The starting design was an 81-residue helical minibinder directed at a Tat pathway signal sequence domain protein from Roseobacteraceae.

Target: MKRRHILATAAYLCAASAAHGAEFELSLGEIGLREYYCTAQMTLANRGERPALEVSGHFLLYVGDTQVGRSKGTWFMNLAPGESVTAVFETPNAPCTEVERYAFVVGACRLDGPGFAPVADCAARITGVGPVEVVPDP

Starting design: SDSELAERLYEYIRDEYMASGSGMTPEEALDLVRRFKGENPALSKDEALLGFEYFAIAAPGFFTDEEEAEIEAEIRRELGN

The two are predicted to dock like this:
Amino acid sequence: MKRRHILATAAYLCAASAAHGAEFELSLGEIGLREYYCTAQMTLANRGERPALEVSGHFLLYVGDTQVGRSKGTWFMNLAPGESVTAVFETPNAPCTEVERYAFVVGACRLDGPGFAPVADCAARITGVGPVEVVPDP
Amino acid sequence: SDSELAERLYEYIRDEYMASGSGMTPEEALDLVRRFKGENPALSKDEALLGFEYFAIAAPGFFTDEEEAEIEAEIRRELGN
């Protein structure tokens, strides 16, 4: 099974997420290399008991304290309880192998109720794993 | 108050952005608002502004502050007061 490491890695990541008790967990998957840009897989796991219609935002990419890139909008759609959704984003002009930290800035959050949830409430429900963090909105 | 038409306009813009794969110019965003208004004549100016605001929030920094202001000004002009 060539390149089936993703399945084993995904299972491993899902098992590791319970330690924080967060409603959502955001983790980095594979990095893809292209001639002029990189791609990154990001997985949002719903550890809660309620569906999330939509979680969106963008990623800031860091080497040390220096922001080296910024993703376009990224959407995680139709996230049933106990399930995970993987989205892929492009990181133009970012040195993909050198990125140390991915900071997620929440844009929209449509949970199980009507309308949009406040950004700060949504951000507080998501915990980043490994090199991924979530920017709080004070 | 929340408006179903504003949320549907947001979804209309979002889905076109996601389908494009490359991005959206301010002119393309305005064209989507015009098209949606044509299909949904009851859409008010305030609903159109709110639907666009939902998109700008969902994809922060996608448009510059100046571009957002220009799009909003054109919505106000075209859909009346």
């Amino acid at each position: 099974m060539k390149r089936r490491h993703i399945l084993a890695t995904a299972a491993y990541l899902c098992a590791a997420s319970a330690a924080h008790g967060a409603e959502f967990e955001l983790s980095l998957g594979e990095i893809g290399l292209r001639e002029y840009y990189c791609t990154a897989q990001m997985t949002l796991a719903n550890r809660g008991e309620r569906p999330a219609l939509e979680v969106s935002g963008h990623f800031l990419l860091y080497v040390g304290d220096t922001q080296v890139g910024r993703s376009k909008g990224t959407w995680f759609m139709n996230l049933a309880p106990g399930e995970s959704v993987t989205a892929v984003f492009e990181t133009p002009n970012a040195p993909c192998t050198e990125v140390e930290r991915y900071a997620f800035v929440v844009g929209a959050c449509r949970l199980d109720g009507p309308g949009f949830a406040p950004v700060a409430d949504c951000a507080a429900r998501i915990t980043g794993v490994g090199p991924v963090e979530v920017v709080p909105d004070p | 108050s929340d408006s179903e038409l504003a949320e549907r306009l947001y979804e209309y813009i979002r889905d076109e952005y996601m389908a494009s794969g490359s991005g959206m110019t301010p002119e393309e965003a305005l064209d989507l608002v015009r098209r949606f208004k044509g299909e949904n004549p009851a859409l008010s100016k305030d609903e159109a502004l709110l639907g666009f605001e939902y998109f700008a929030i969902a994809a922060p920094g996608f448009f510059t502050d100046e571009e957002e202001a220009e799009i909003e000004a054109e919505i106000r002009r075209e859909l009346g007061n």

The binder sat against the target's strands and neighboring loops. On its first helix, Glu7 and Glu11 formed salt bridges with target Arg110, Arg14 paired with target Glu54, and Tyr10 hydrogen-bonded to target Glu54 and Trp75. Binder Tyr17, Met18, Phe55, Ala58 and Ala59 gathered around that tryptophan, while Tyr54, on the third helix, lay against target Phe116. All structures and binding effects described here were computed, and none was tested experimentally. Edited positions always belong to the binder.

## Mutant 1

With Glu7 to Asp and Tyr54 to Arg, the binder's predicted hold loosened greatly, and no reliable pose emerged. Both original residues had contacted target Phe116. Aspartate shortens the reach toward target Arg110, and arginine replaces an aromatic ring with positive charge; either could have mattered.

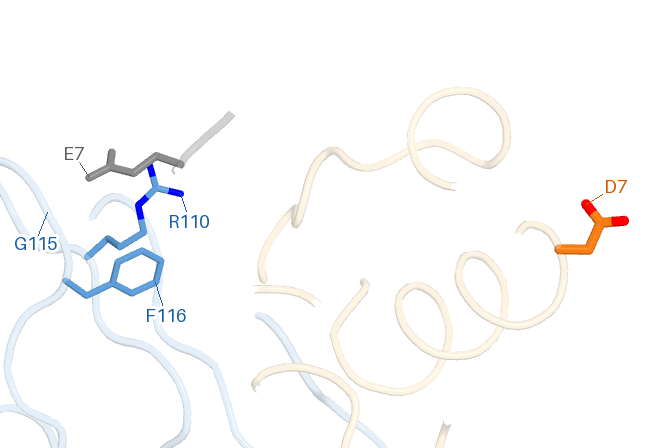
Glu7 to Asp, overlaid on the earlier pose near target Arg110 and Phe116, with the old side chain gray, the new orange and target residues blue. Throughout, dashed lines are the polar contacts of just the one model drawn; only those that persist from model to model count as bonds in the text.

## Mutant 2

In the mutant combining Asp2 to Leu, Tyr17 to Lys and Tyr54 to Leu, the modeled interaction was severely weakened. Asp2 had only grazed the target, but the tyrosines had covered target Trp75 and Phe116. Losing both rings plausibly explained the uncertain placement.

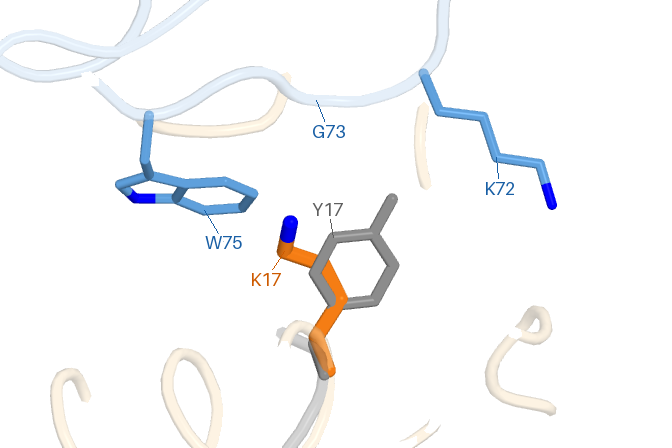
Tyr17 to Lys, overlaid on the earlier pose near target Lys72, Gly73 and Trp75.

## Mutant 3

Glu7 to Arg with Ala58 to Glu gave a large loss in predicted affinity. No dependable complex was modeled. Arginine may have repelled target Arg110, the former salt-bridge partner, while glutamate brought bulk and charge where a methyl group had met target Trp75.

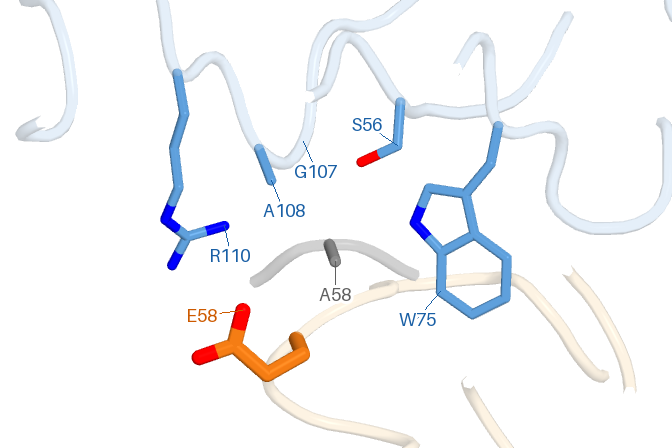
Ala58 to Glu near target Ser56, Trp75 and Arg110.

## Mutant 4

The predicted effect of Tyr10 to Phe, Phe55 to Tyr and Ile57 to Phe was to weaken binding sharply, leaving the pose unresolved. Phenylalanine lacks the hydroxyl through which Tyr10 could bond to target Glu54 and Trp75. The other edits enlarged side chains already touching target Trp75 and Gly107, so crowding was also possible.

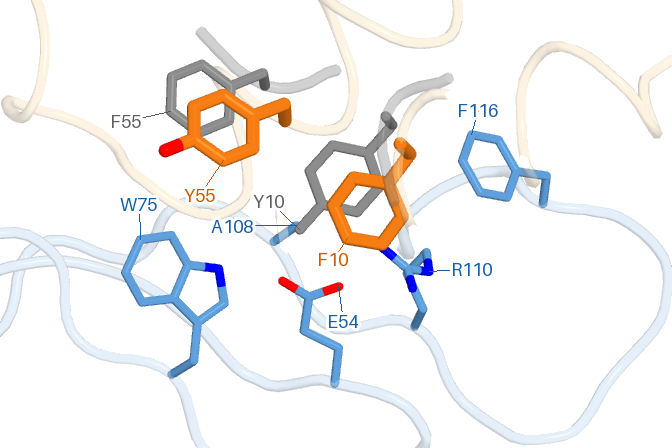
Tyr10 to Phe and Phe55 to Tyr near target Glu54, Trp75 and Phe116.

## Mutant 5

Arg14 to Ala with Ala58 to Val hurt predicted binding badly, and the binder could not be placed with confidence. Alanine could not replace the salt bridge to target Glu54, and branched valine may have been too wide beside target Trp75.

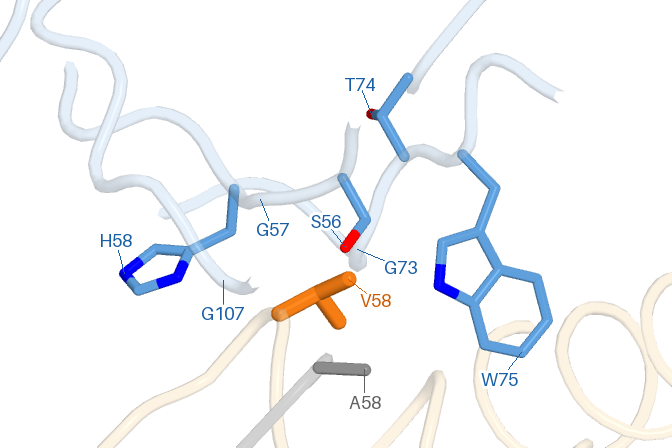
Ala58 to Val near target Ser56, Gly57 and Trp75.

## Mutant 6

Following Ile57 to Glu and Ala59 to Gly, predicted affinity increased, and this mutant became the running best. Position 57 moved from target Gly107 to Pro118, while position 59 left target Trp75. Binder Pro60 gained a backbone hydrogen bond with target His58, and Glu11 stopped resting against target Arg110. Glycine's flexibility may have let the loop settle, although neither edit was tested alone.

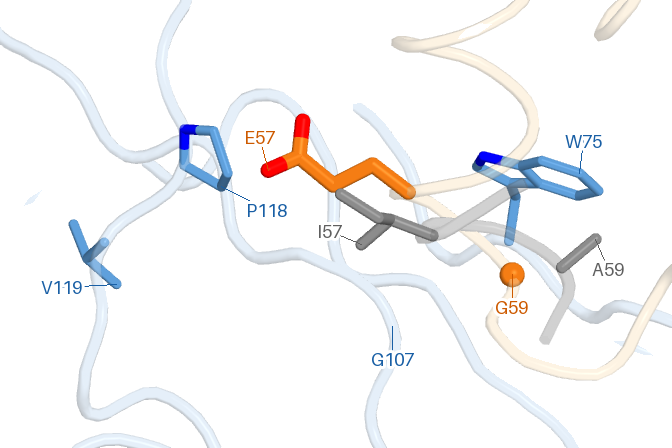
Ile57 to Glu and Ala59 to Gly near target Trp75, Gly107 and Pro118.

## Mutant 7

With Glu11 to Asp, Arg14 to Trp and Gly23 to Ala, the modeled grip slackened drastically and no pose was convincing. Glu11 and Gly23 had made little or no contact. Arg14 was the likelier source, having paired with target Glu54 while lying against Trp75 and Met77.

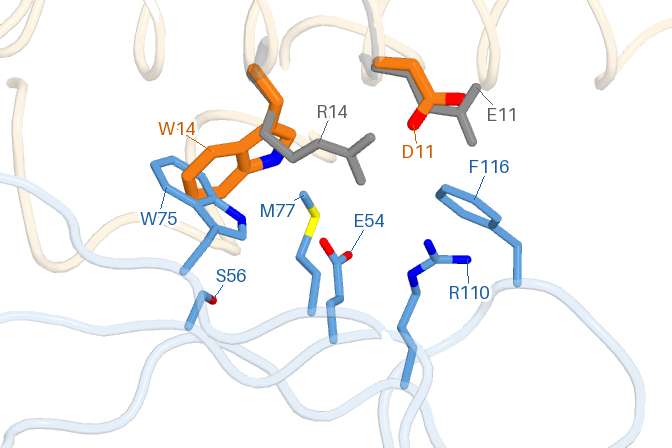
Arg14 to Trp and Glu11 to Asp, overlaid on the earlier pose near target Glu54, Trp75 and Phe116.

## Mutant 8

In the Arg14 to Tyr and Gly61 to Glu mutant, the predicted interaction was much weaker, without a trustworthy pose. Tyrosine offered target Glu54 no positive charge. Glutamate may also have restricted the backbone through which Gly61 had bonded to target Arg70.

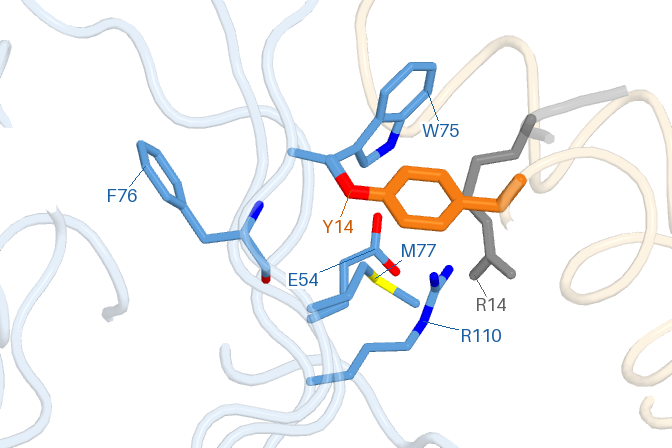
Arg14 to Tyr near target Glu54, Trp75 and Met77.

## Mutant 9

Ala58 to Gly with Pro60 to Ala produced a loss in computed affinity. Gly58 kept the backbone bond to target Ser56 but lost contact with Trp75, suggesting that the methyl group had filled useful space. Ala60 exchanged contacts with target His58 and Gly107 for a backbone bond to Gly73.

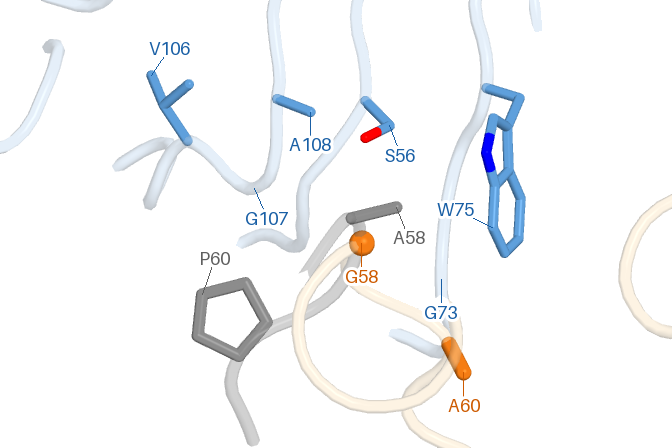
Ala58 to Gly and Pro60 to Ala near target Ser56, Gly73 and Trp75.

## Mutant 10

The effect of Glu7 to Gln and Gly21 to Ser was to strengthen predicted binding, and both were carried forward. Gln7 preserved the contact with target Phe116, and Ser21 only brushed target Lys72. Nearby, binder Tyr17 and Ser20 gained hydrogen bonds to that lysine, possibly reflecting a better-seated loop.

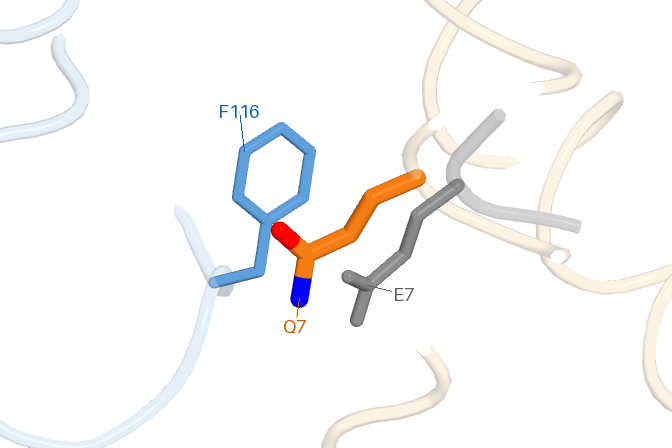
Glu7 to Gln beside target Phe116.

## Mutant 11

Tyr10 to Lys, Ser21 to Pro and Gly61 to Gln were together very harmful to modeled binding, and placement became unreliable. The two loop positions had been marginal contacts. Lysine removed the ring that had lain against target Glu54 and Phe116, along with its hydrogen-bonding hydroxyl.

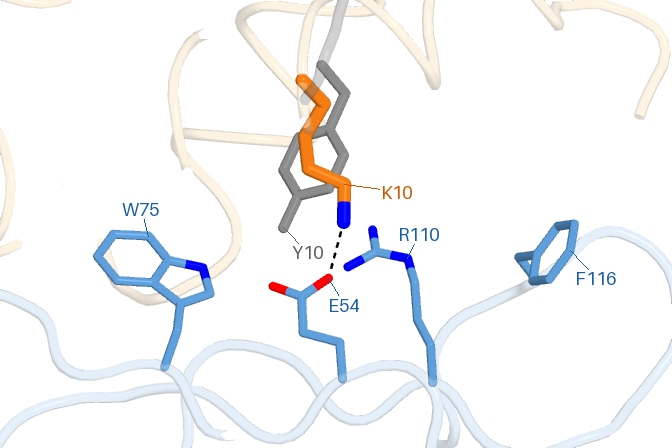
Tyr10 to Lys near target Glu54, Trp75 and Phe116.

## Mutant 12

After Ser20 to Gly and Ala29 to Leu, predicted affinity rose, giving a new running best. Gly20 kept the backbone bond to target Lys72 but lost serine's additional hydrogen bond. Position 29, on the second helix, stayed away from the target. The contacts did not explain the gain.

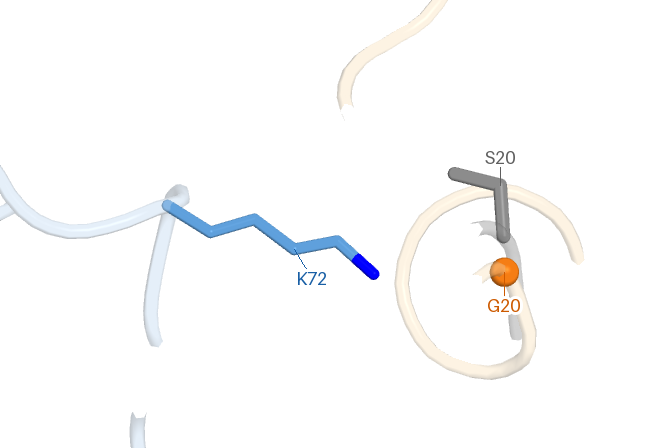
Ser20 to Gly beside target Lys72.

## Mutant 13

With Arg14 to Pro and Pro60 to Ala, the expected hold weakened greatly, leaving no credible pose. Proline removed the salt bridge to target Glu54 and probably distorted the first helix. Any effect of replacing Pro60, which had touched target Gly107, could not be separated.

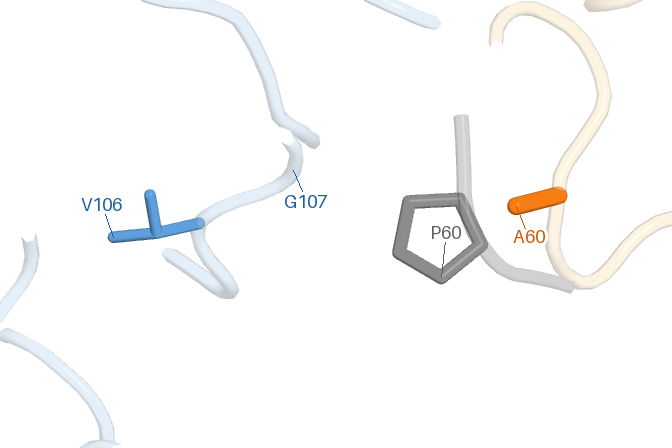
Pro60 to Ala, overlaid on the earlier pose near target Val106 and Gly107.

## Mutant 14

In the Tyr10 to Arg and Ala58 to Leu mutant, the computed interaction deteriorated severely and the pose was uncertain. Arginine could not reproduce tyrosine's combination of ring and hydroxyl, while leucine probably crowded the space beside target Ser56 and Trp75.

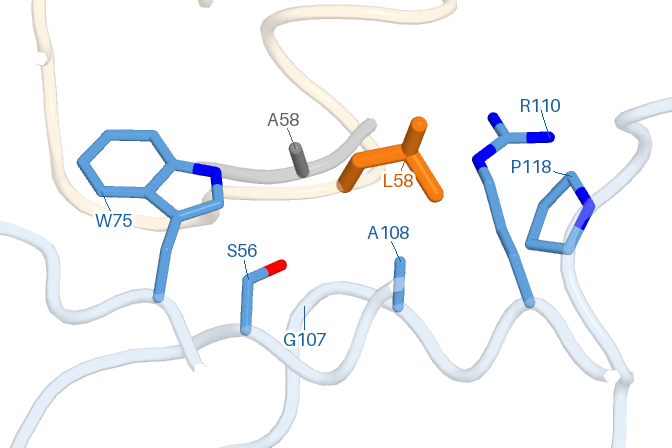
Ala58 to Leu near target Ser56, Trp75 and Gly107.

## Mutant 15

Ser22 to Thr with Pro60 to Gly gave essentially no change in predicted affinity and was not retained. Position 22 still skimmed target Lys72. Gly60 touched target Gly107 more lightly than proline had, but binder Gly59 gained a backbone bond to target His58, perhaps compensating.

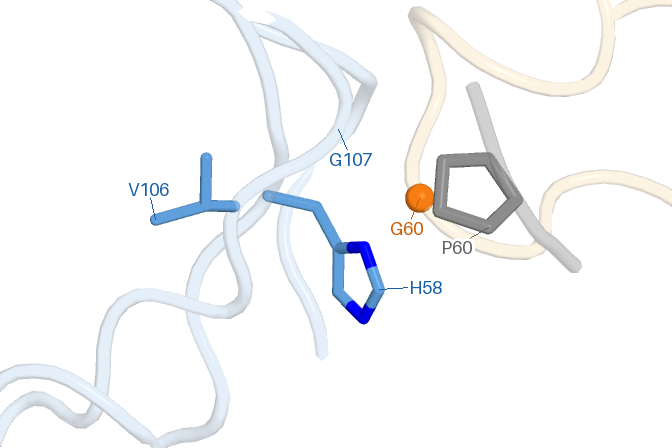
Pro60 to Gly near target His58, Val106 and Gly107.

## Mutant 16

The modeled effect of Gln7 to Met and Arg14 to His was a steep weakening, with no secure placement. Methionine might have suited target Phe116 as glutamine had. Histidine, shorter than arginine and mostly uncharged, was unlikely to sustain the salt bridge to target Glu54.

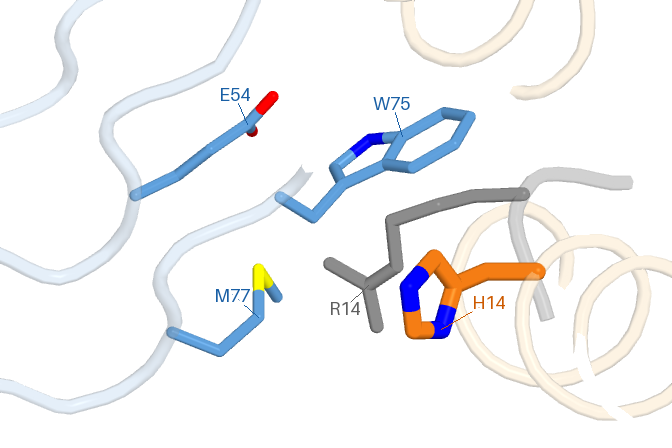
Arg14 to His near target Glu54, Trp75 and Met77.

## Mutant 17

Phe55 to Tyr with Phe62 to Tyr hurt predicted binding. Both rings drew back from target Trp75, and binder Pro60 traded target Gly107 for a backbone bond to Arg70. A hydroxyl may have fitted poorly at position 55, though the edits were not separated.

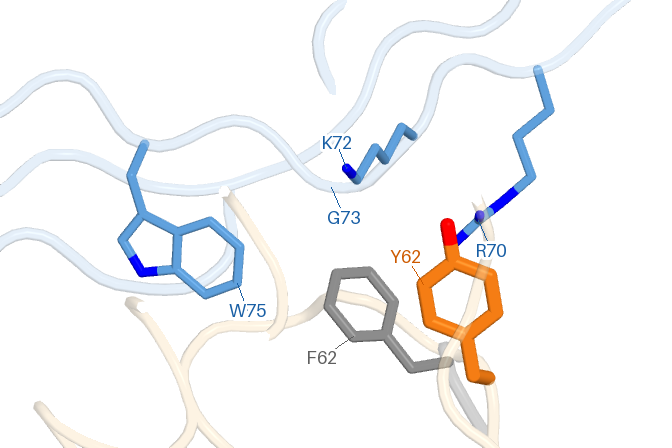
Phe62 to Tyr near target Arg70, Gly73 and Trp75.

## Mutant 18

Following Ser22 to Thr, Gly38 to Ala and Phe62 to Asp, predicted affinity increased greatly, and all three entered the running best. Thr22 remained peripheral, and Ala38 made no steady target contact. Position 62 left target Gly73 and Trp75 and lightly touched Arg70, whose charge suits aspartate.

Binder Pro60 lost target Gly107, but Ala58, Gly59 and Pro60 gained backbone bonds to target Gly57, His58 and Arg70, respectively. Removing the bulky ring may have let this segment approach the strand, while alanine may have steadied the second helix.

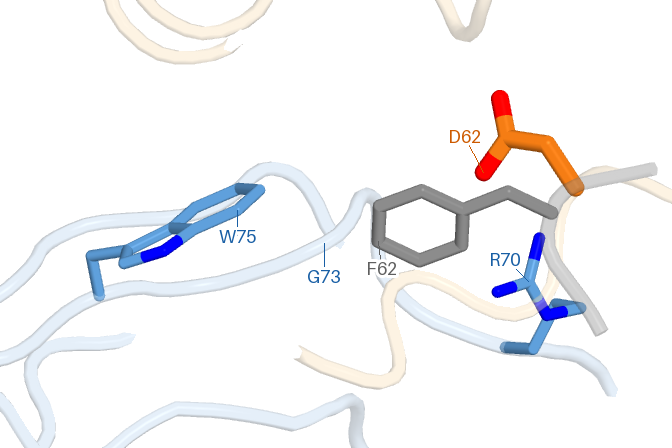
Phe62 to Asp near target Arg70, Gly73 and Trp75.

## Mutant 19

With Gln7 to Glu and Ser21 to Gly, the predicted hold was about the same, and the running best stood. Contacts with target Phe116 and Lys72 persisted, and binder Gly61 gained a backbone bond to target Arg70. These edits reversed those of mutant 10, suggesting that their benefit depended on the surrounding sequence.

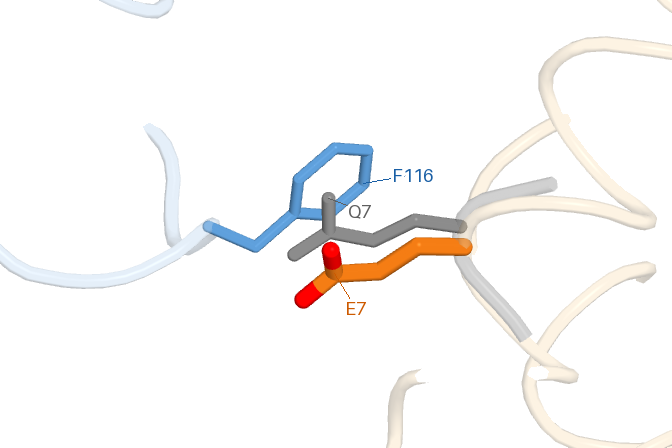
Gln7 to Glu beside target Phe116.

## The best design and the target's preferences

Mutant 18 was best overall, with a confidently modeled interface and far stronger predicted binding than the start.

Final design: SDSELAQRLYEYIRDEYMAGSTGMTPEELLDLVRRFKAENPALSKDEALLGFEYFAEAGPGDFTDEEEAEIEAEIRRELGN

It carried Gln7, Gly20, Ser21, Thr22, Leu29, Ala38, Glu57, Gly59 and Asp62. In this complex, binder Glu57 formed a salt bridge with target Arg110.

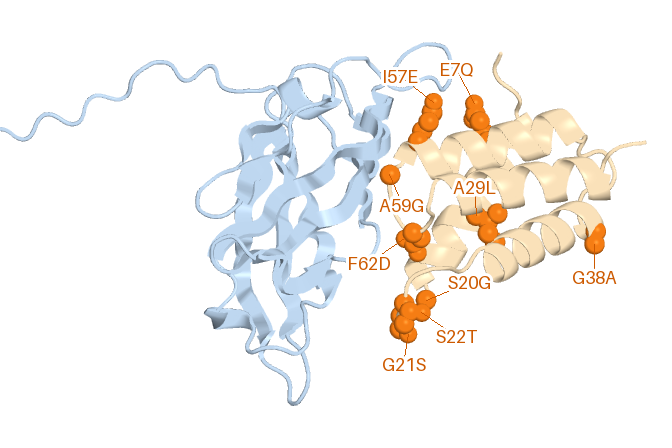
The final complex, with the target pale blue, the binder pale orange and side chains differing from the start as orange spheres.

Because edits always came in groups, individual preferences remained inferences. The predictions favored enclosing target Trp75 with binder Tyr17, Met18, Phe55 and Ala58, and covering target Phe116 with Tyr10, Tyr54 and either glutamine or glutamate at position 7. Target Glu54 appeared to need both the hydroxyl of binder Tyr10 and the long, positive side chain of Arg14. Every mutant replacing Tyr10, Arg14, Tyr17 or Tyr54 fared far worse in the models.

Along the target strand from Ser56 to His58, the predictions favored close backbone hydrogen bonding, with alanine at binder position 58, glycine at 59 and proline or glycine at 60. They also favored acidic residues at binder positions 57 and 62, near target Arg110 and Arg70. They argued against anything larger than alanine at position 58, tyrosine at 55, and removal of the first helix's charge pairing with target Glu54.